Biochemist: How does a binder grip a surface that mixes exposed hydrophobic side chains with acidic loops and bare backbone? The target is a DUF6894 family protein from Rhizobium, and the binder is a nanobody, numbered sequentially along its chain.

Target: MPKFYLHIVYADRIVPDLEGISFTDLEEAKQEARDSLPDLVAQALLSRRPDIPLAINICNANGDAVASVATDAAIPQLSPAAPPASGGGPGNGR

Starting nanobody: QVQLVESGGGSVQAGGSLRLSCAASGYTSSIQVMAWFRQAPGKGDERVAVINIVNGYTNYADSVKGRFTISQDNAKNTVYLQMNSLKPEDTALYYCASMSVLGGNYGYSNWGQGTQVTVSS

Backbone model:
Amino acid sequence: MPKFYLHIVYADRIVPDLEGISFTDLEEAKQEARDSLPDLVAQALLSRRPDIPLAINICNANGDAVASVATDAAIPQLSPAAPPASGGGPGNGR
Amino acid sequence: QVQLVESGGGSVQAGGSLRLSCAASGYTSSIQVMAWFRQAPGKGDERVAVINIVNGYTNYADSVKGRFTISQDNAKNTVYLQMNSLKPEDTALYYCASMSVLGGNYGYSNWGQGTQVTVSS
């Protein structure tokens, strides 16, 4: 199973995934990134100085960037053009 | 391992436009983010525009929103800064930087030398 590295990208820094995760394929790595972003945003919003991640960038073992999941794509409620979805909870599995 | 070279700076009157270029070379497939910074006389560095070069998403400082546009041409490994409606306070040394995950540095680890922009009233 190929190993991918899911790095959290901010405007001023990357929080690296130093271990990596084995997935069946890149699409499963992308789905894990989509599933992780709501929790990261929720934690950021609860902090005293919220710093919202821009994306998770997915690298292969060579360090090549092969995909990216934007925070706005994973949480459509954050898009400024879209009305809030009714009944939408935070992304932490409520 | 990544080298960045800026071009396109110069002098312009207020209300004018300029387009800056930042050409990347070396191990460009590892680049995650590119950004434009500026340093005005007597001020610290300001990050004015950011692009995630993997997904194309952009972010801007409030001071330049609606006037500046960052864009990319991946075939040339180049990012651009289109600067419109320039003001005297935009006078600064403009330089590009990149973030990658190589070498254990997870901030802006590669920097260009900069190109001067001067806006006269």

Structural biologist: It must cover the greasy parts while satisfying the polar groups around them. All structures here are computed models, and the binding outcomes are predicted from them, not measured.

Biochemist: The opening round is Y27S/N55Y. Y27 in CDR1 hydrogen-bonds to the target's D64 and N62 backbone, and N55 in CDR2 to its S68. Is this variant a poorer binder?

Structural biologist: Yes, it is predicted to be far poorer, so the starting design remains the parent sequence. No reliable pose emerges. Serine may be too short to reach, or tyrosine too bulky.

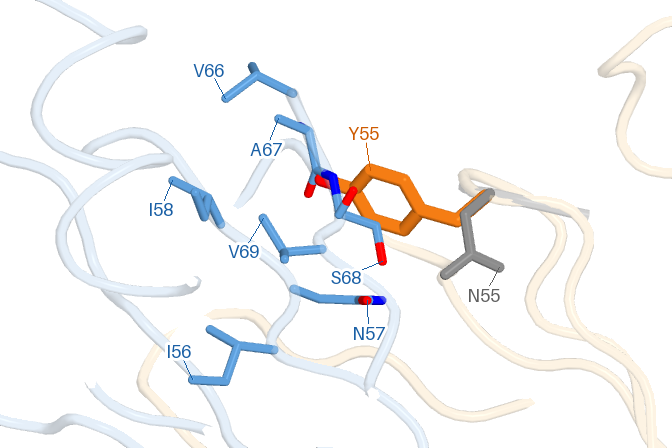
N55Y overlaid on the parent's pose near target N57, A67 and S68, with the old side chain gray, the new one orange and target residues blue. Each close-up shows one of several predicted models, with close polar atoms joined by dashes; some don't hold up in repeat predictions, and the text doesn't count them.

Biochemist: In Q32L/Y57N, CDR1's Q32 touches target I14 and hydrogen-bonds to target N57, while CDR2's Y57 rests on target A70. What is the effect?

Structural biologist: Favourable: predicted binding improves, and both edits are kept. L32 meets target H7, I14 and N57, plausibly suiting that partly hydrophobic patch. The binder's new N57 only grazes A70 and D72, and its Y108 loses packing against A11.

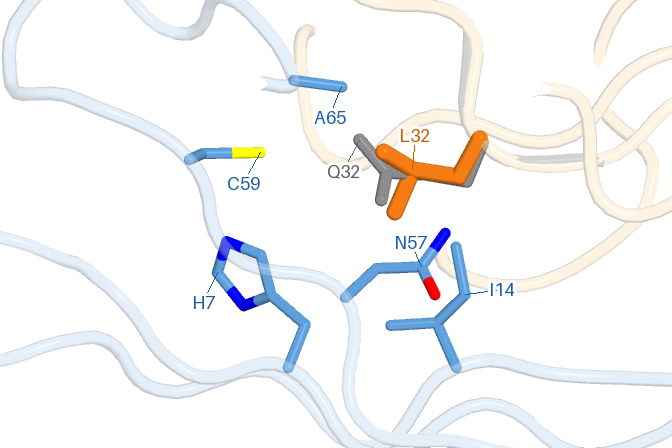
Q32L, with the old binder overlaid on the new pose, near target H7, I14 and N57.

Biochemist: Next is N52T/Y106A. CDR2's N52 hydrogen-bonds to target N57 and S68. CDR3's Y106 covers target I14 and P16 and pairs backbones with I14. The consequence?

Structural biologist: Decline, and a large predicted one. Both replacements merely brush the target. Losing those bonds and the ring's cover probably outweighs new contacts from binder L32 and R47.

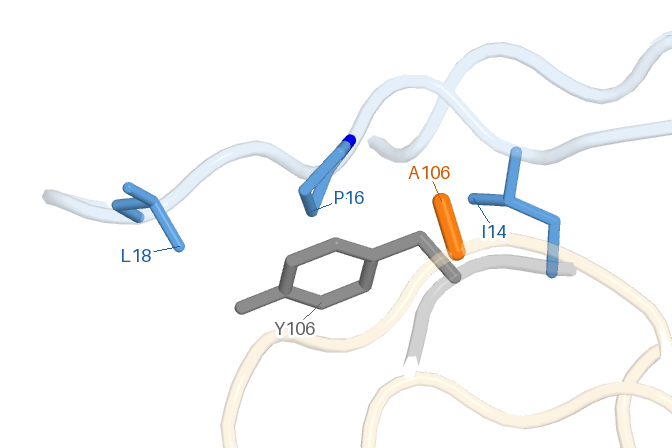
Y106A near target I14, P16 and L18.

Biochemist: Consider S29P/S100G. CDR1's S29 hydrogen-bonds to target D64 and the A65 backbone, while CDR3's S100 skims I14. Worth keeping?

Structural biologist: No, predicted binding declines. P29 retains the backbone bond and still touches D64, but loses the hydrogen bond to that acid, a likely cost. G100 still skims I14.

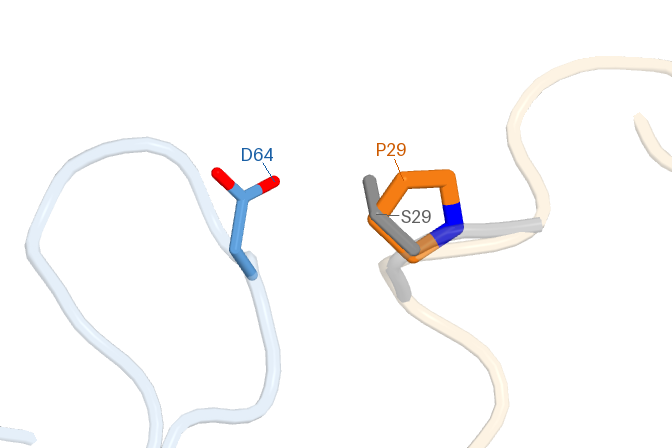
S29P beside target D64.

Biochemist: In Y27R/S100D, Y27 now bonds only to the target's N62 backbone, and S100 lies lightly against I14. Does this disrupt association?

Structural biologist: No, association is predicted to improve, and both edits enter the parent sequence. R27 keeps that bond, and D100 stays peripheral. The contacts don't explain the gain, though arginine may suit this acidic loop.

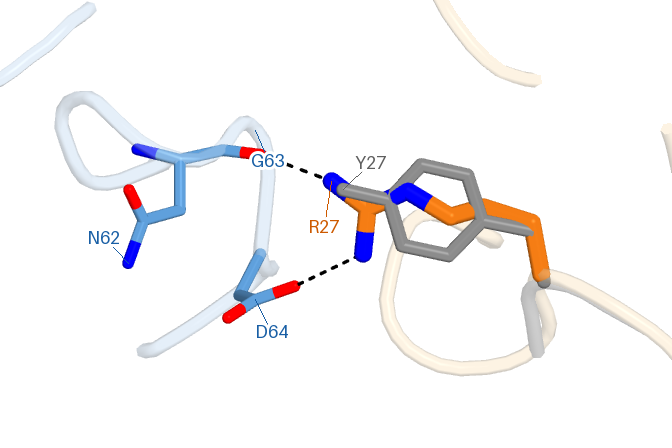
Y27R near target N62, G63 and D64.

Biochemist: N55G/V101A removes a hydrogen bond to target S68 and trims a CDR3 valine touching target H7 and I14. Is the binder likely stickier?

Structural biologist: Yes, it is predicted to be stickier, and both edits carry forward. G55 just grazes S68, and A101 keeps H7. Binder S30 gains a bond to the G63 backbone, and V54 adds target N57 and A65, which L32's lost contact with N57 partly offsets. Smaller residues may let the loops settle closer.

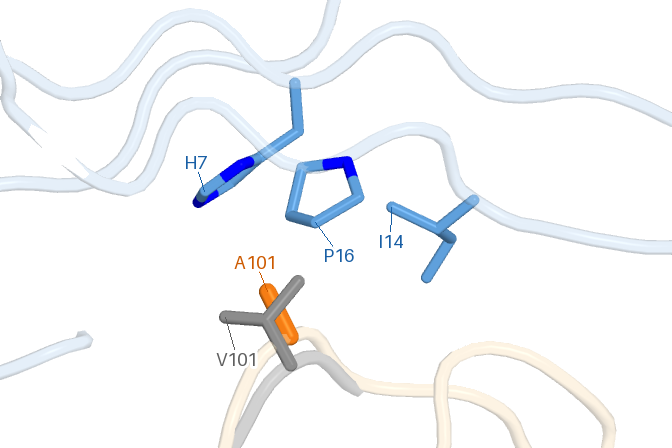
V101A near target H7, I14 and P16.

Biochemist: S29Y/T58S replaces the serine bonded to target D64 and A65, plus a CDR2 threonine with no lasting contact. A poorer binder?

Structural biologist: Yes, far poorer by prediction. Neither new residue holds the target, and binder R27, S30 and L32 lose contacts too. The ring probably dislodges CDR1.

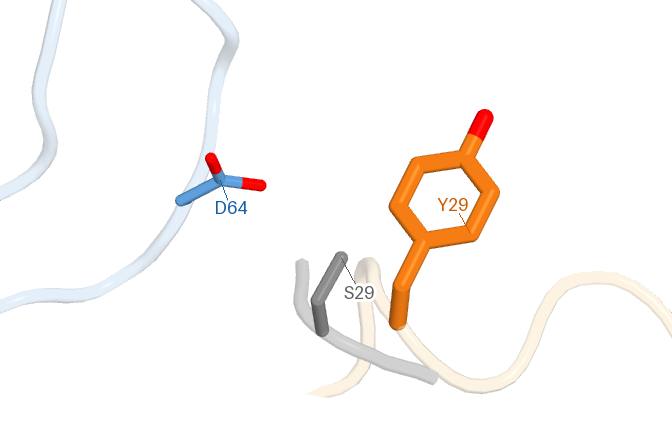
S29Y beside target D64.

Biochemist: Take V54R/M99V. CDR2's V54 sits against target N57, A65, A67 and S68, and CDR3's M99 along D12, R13 and I14. How does binding respond?

Structural biologist: Very unfavourably, in the prediction. The pose changes, with R54 forming a salt bridge to target D39 and V99 touching L45. The original site probably cannot accommodate this pair.

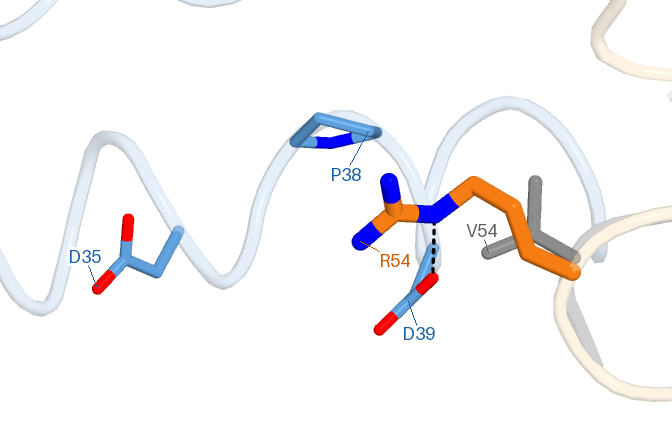
V54R, with the old binder overlaid on the new pose, near target D35, P38 and D39.

Biochemist: M99Y/A101Q enlarges the residues against target D12 to I14 and H7, respectively. In one word?

Structural biologist: Decline, predicted to be steep. The model finds no dependable arrangement, perhaps because CDR3 lacks room for the extra bulk.

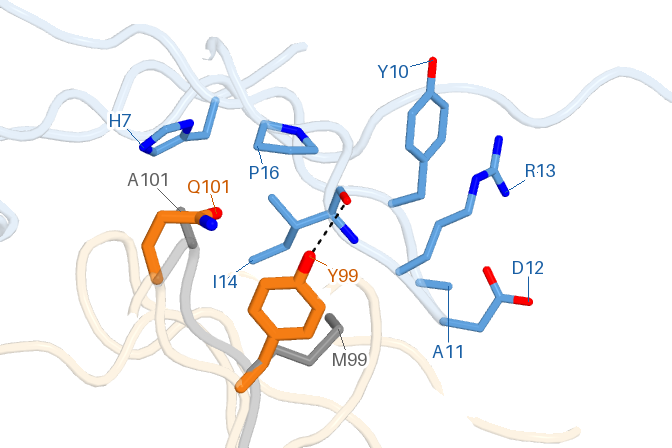
M99Y/A101Q near target H7, D12, R13 and I14.

Biochemist: What about N52D/N57E? Binder N52 bonds to target N57 and S68, and binder N57 now bonds to the target's L54 backbone. Worth adopting?

Structural biologist: No, predicted binding falls sharply, and the pose is uncertain. Carboxylates cannot donate hydrogen bonds as amides do, and this acidic target may repel them.

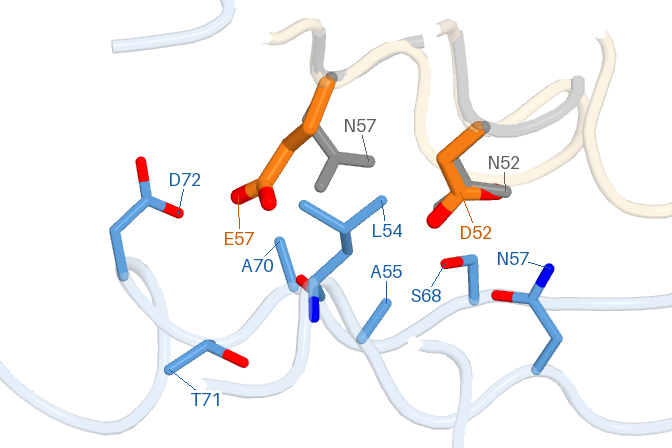
N52D/N57E overlaid on the parent's pose near target L54, N57, S68 and D72.

Biochemist: N52D/N57Y replaces the same bonded asparagines, but restores the original tyrosine. Is association disrupted?

Structural biologist: Yes, severely in the prediction, again without a trustworthy pose. Since Y57 was compatible with the starting complex, suspicion falls on N52D, though it is never tested alone.

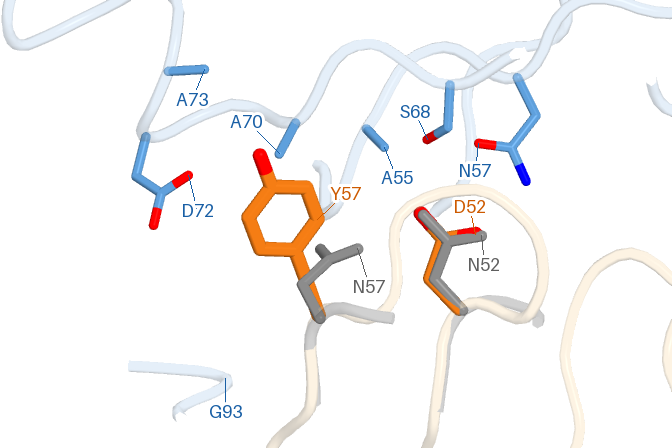
N52D/N57Y overlaid on the parent's pose near target N57, S68 and A70.

Biochemist: In L32Y/V50R, L32 touches target H7 and I14, and CDR2's V50 touches A11. Likely stickier?

Structural biologist: No, it is expected to be much less sticky, with no convincing complex. Larger, more polar side chains may crowd these snug contacts.

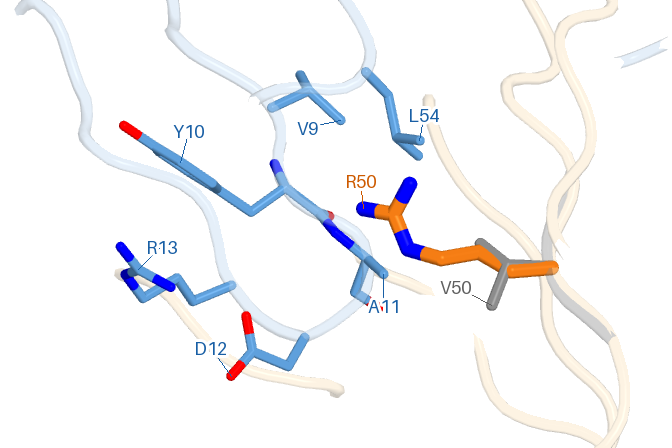
V50R overlaid on the parent's pose near target V9, A11 and D12.

Biochemist: D100L/Y106L changes the aspartate skimming target I14 and the tyrosine covering I14 and P16. Does it bind more poorly?

Structural biologist: Yes, predicted binding is much poorer. L100 remains marginal. L106 keeps the backbone bond and P16 but stops covering I14, while binder S30, L32 and V54 lose contacts. Leucine may be an inadequate substitute for the broad ring.

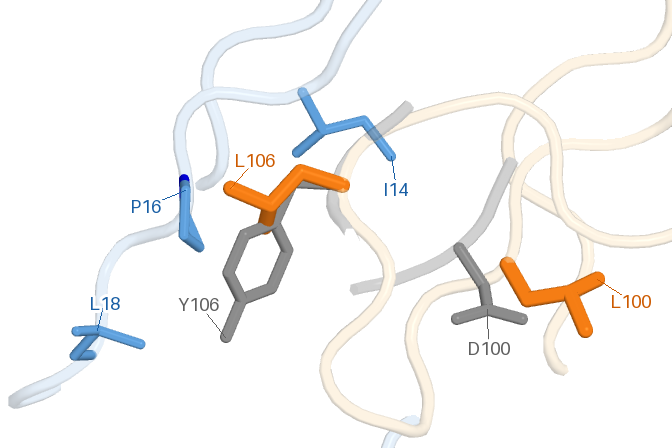
D100L/Y106L near target I14, P16 and L18.

Biochemist: R27T/M99E alters the arginine bonded to the target's N62 backbone and the methionine along D12 to I14. What is the effect?

Structural biologist: Strongly unfavourable by prediction, with no settled pose. Threonine may fall short of N62, and glutamate would bring negative charge beside D12.

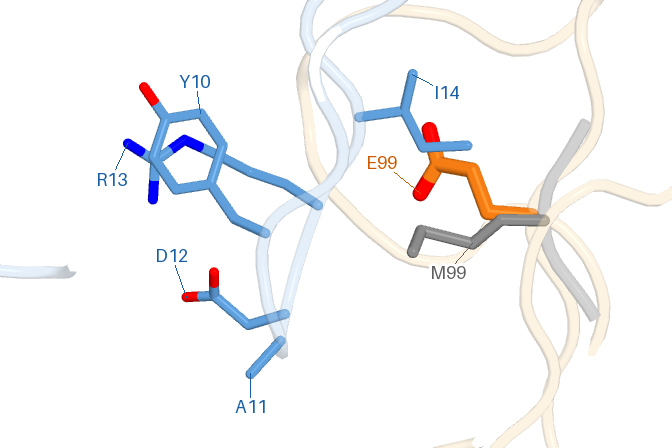
M99E near target D12, R13 and I14.

Biochemist: For I31A/D100N, CDR1's I31 only brushes target A65, and D100 brushes I14. One word?

Structural biologist: Decline, a large one in the model. A31 loses touch, N100 stays marginal, and binder S30 and L32 let go of G63 and H7. Such light contacts explain little, but these residues may support loop shape.

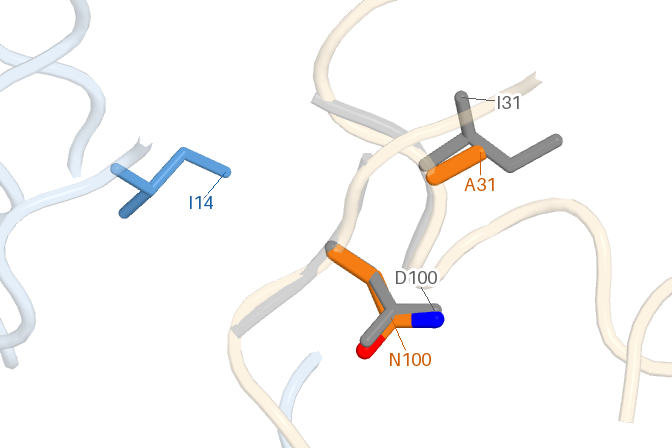
I31A/D100N near target I14.

Biochemist: V54H/G107Y changes the valine against target N57, A65, A67 and S68, and a CDR3 glycine grazing D12 and R13. Worth keeping?

Structural biologist: No, predicted binding declines. Y107 leans on R13, but H54 retains only A65. A compact side chain probably fits this strand surface better.

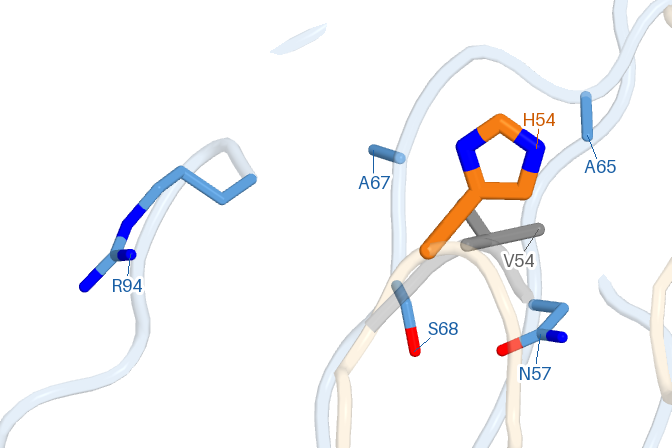
V54H near target N57, A65, A67 and S68.

Biochemist: In L32F/V33A, L32 touches target H7 and I14, and its CDR1 neighbour V33 skims V9. Is association disrupted?

Structural biologist: Yes, heavily, according to the prediction. F32 additionally reaches target V9, N57, C59 and A65, but A33 loses contact, binder S30 loses G63, and M99 loses D12. The ring may wedge the surfaces apart, or V33 may brace the loop.

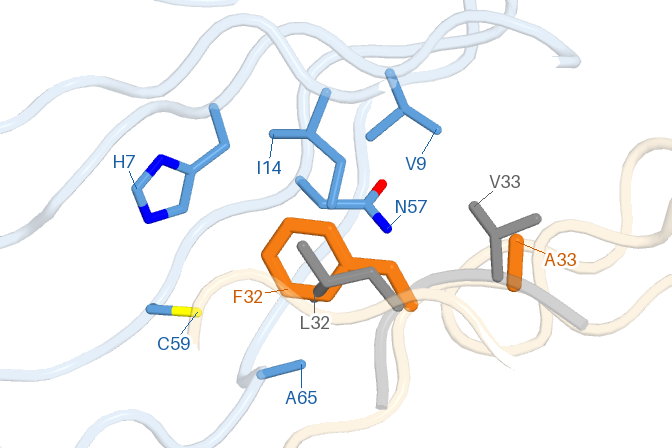
L32F/V33A near target H7, V9, I14 and C59.

Biochemist: Which design is best overall?

Structural biologist: The one carrying Y27R/Q32L/N55G/Y57N/S100D/V101A. It is predicted to bind far better than the start, with a confidently modelled interface.

Final nanobody: QVQLVESGGGSVQAGGSLRLSCAASGRTSSILVMAWFRQAPGKGDERVAVINIVGGNTNYADSVKGRFTISQDNAKNTVYLQMNSLKPEDTALYYCASMDALGGNYGYSNWGQGTQVTVSS

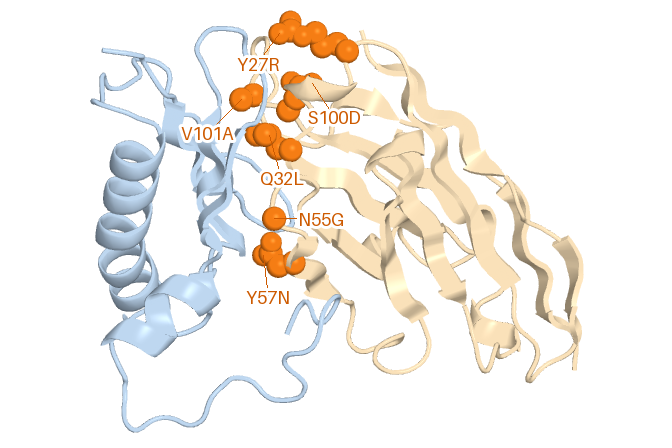
The final complex, with the target pale blue, the binder pale orange and side chains differing from the start as orange spheres.

Biochemist: So what does this target want?

Structural biologist: The edits come in pairs, so individual roles are inferred. The predictions favour moderate hydrophobic side chains at binder L32, V50, V54 and M99, and the Y106 ring over target I14 and P16, with Y108 and framework R47 against A11 and D12. Around these, they favour a long hydrogen-bond donor at 27, serines at 29 and 30 for the target's N62 to A65 loop, and neutral amides at 52 and 57. Small residues suit 55 and 101, and I31, V33 and D100 are best retained. Avoid rings at 29, 32 and 54, acids at 52 and 99, and added bulk at 50 or 101, since touching more of the target does not ensure better predicted binding.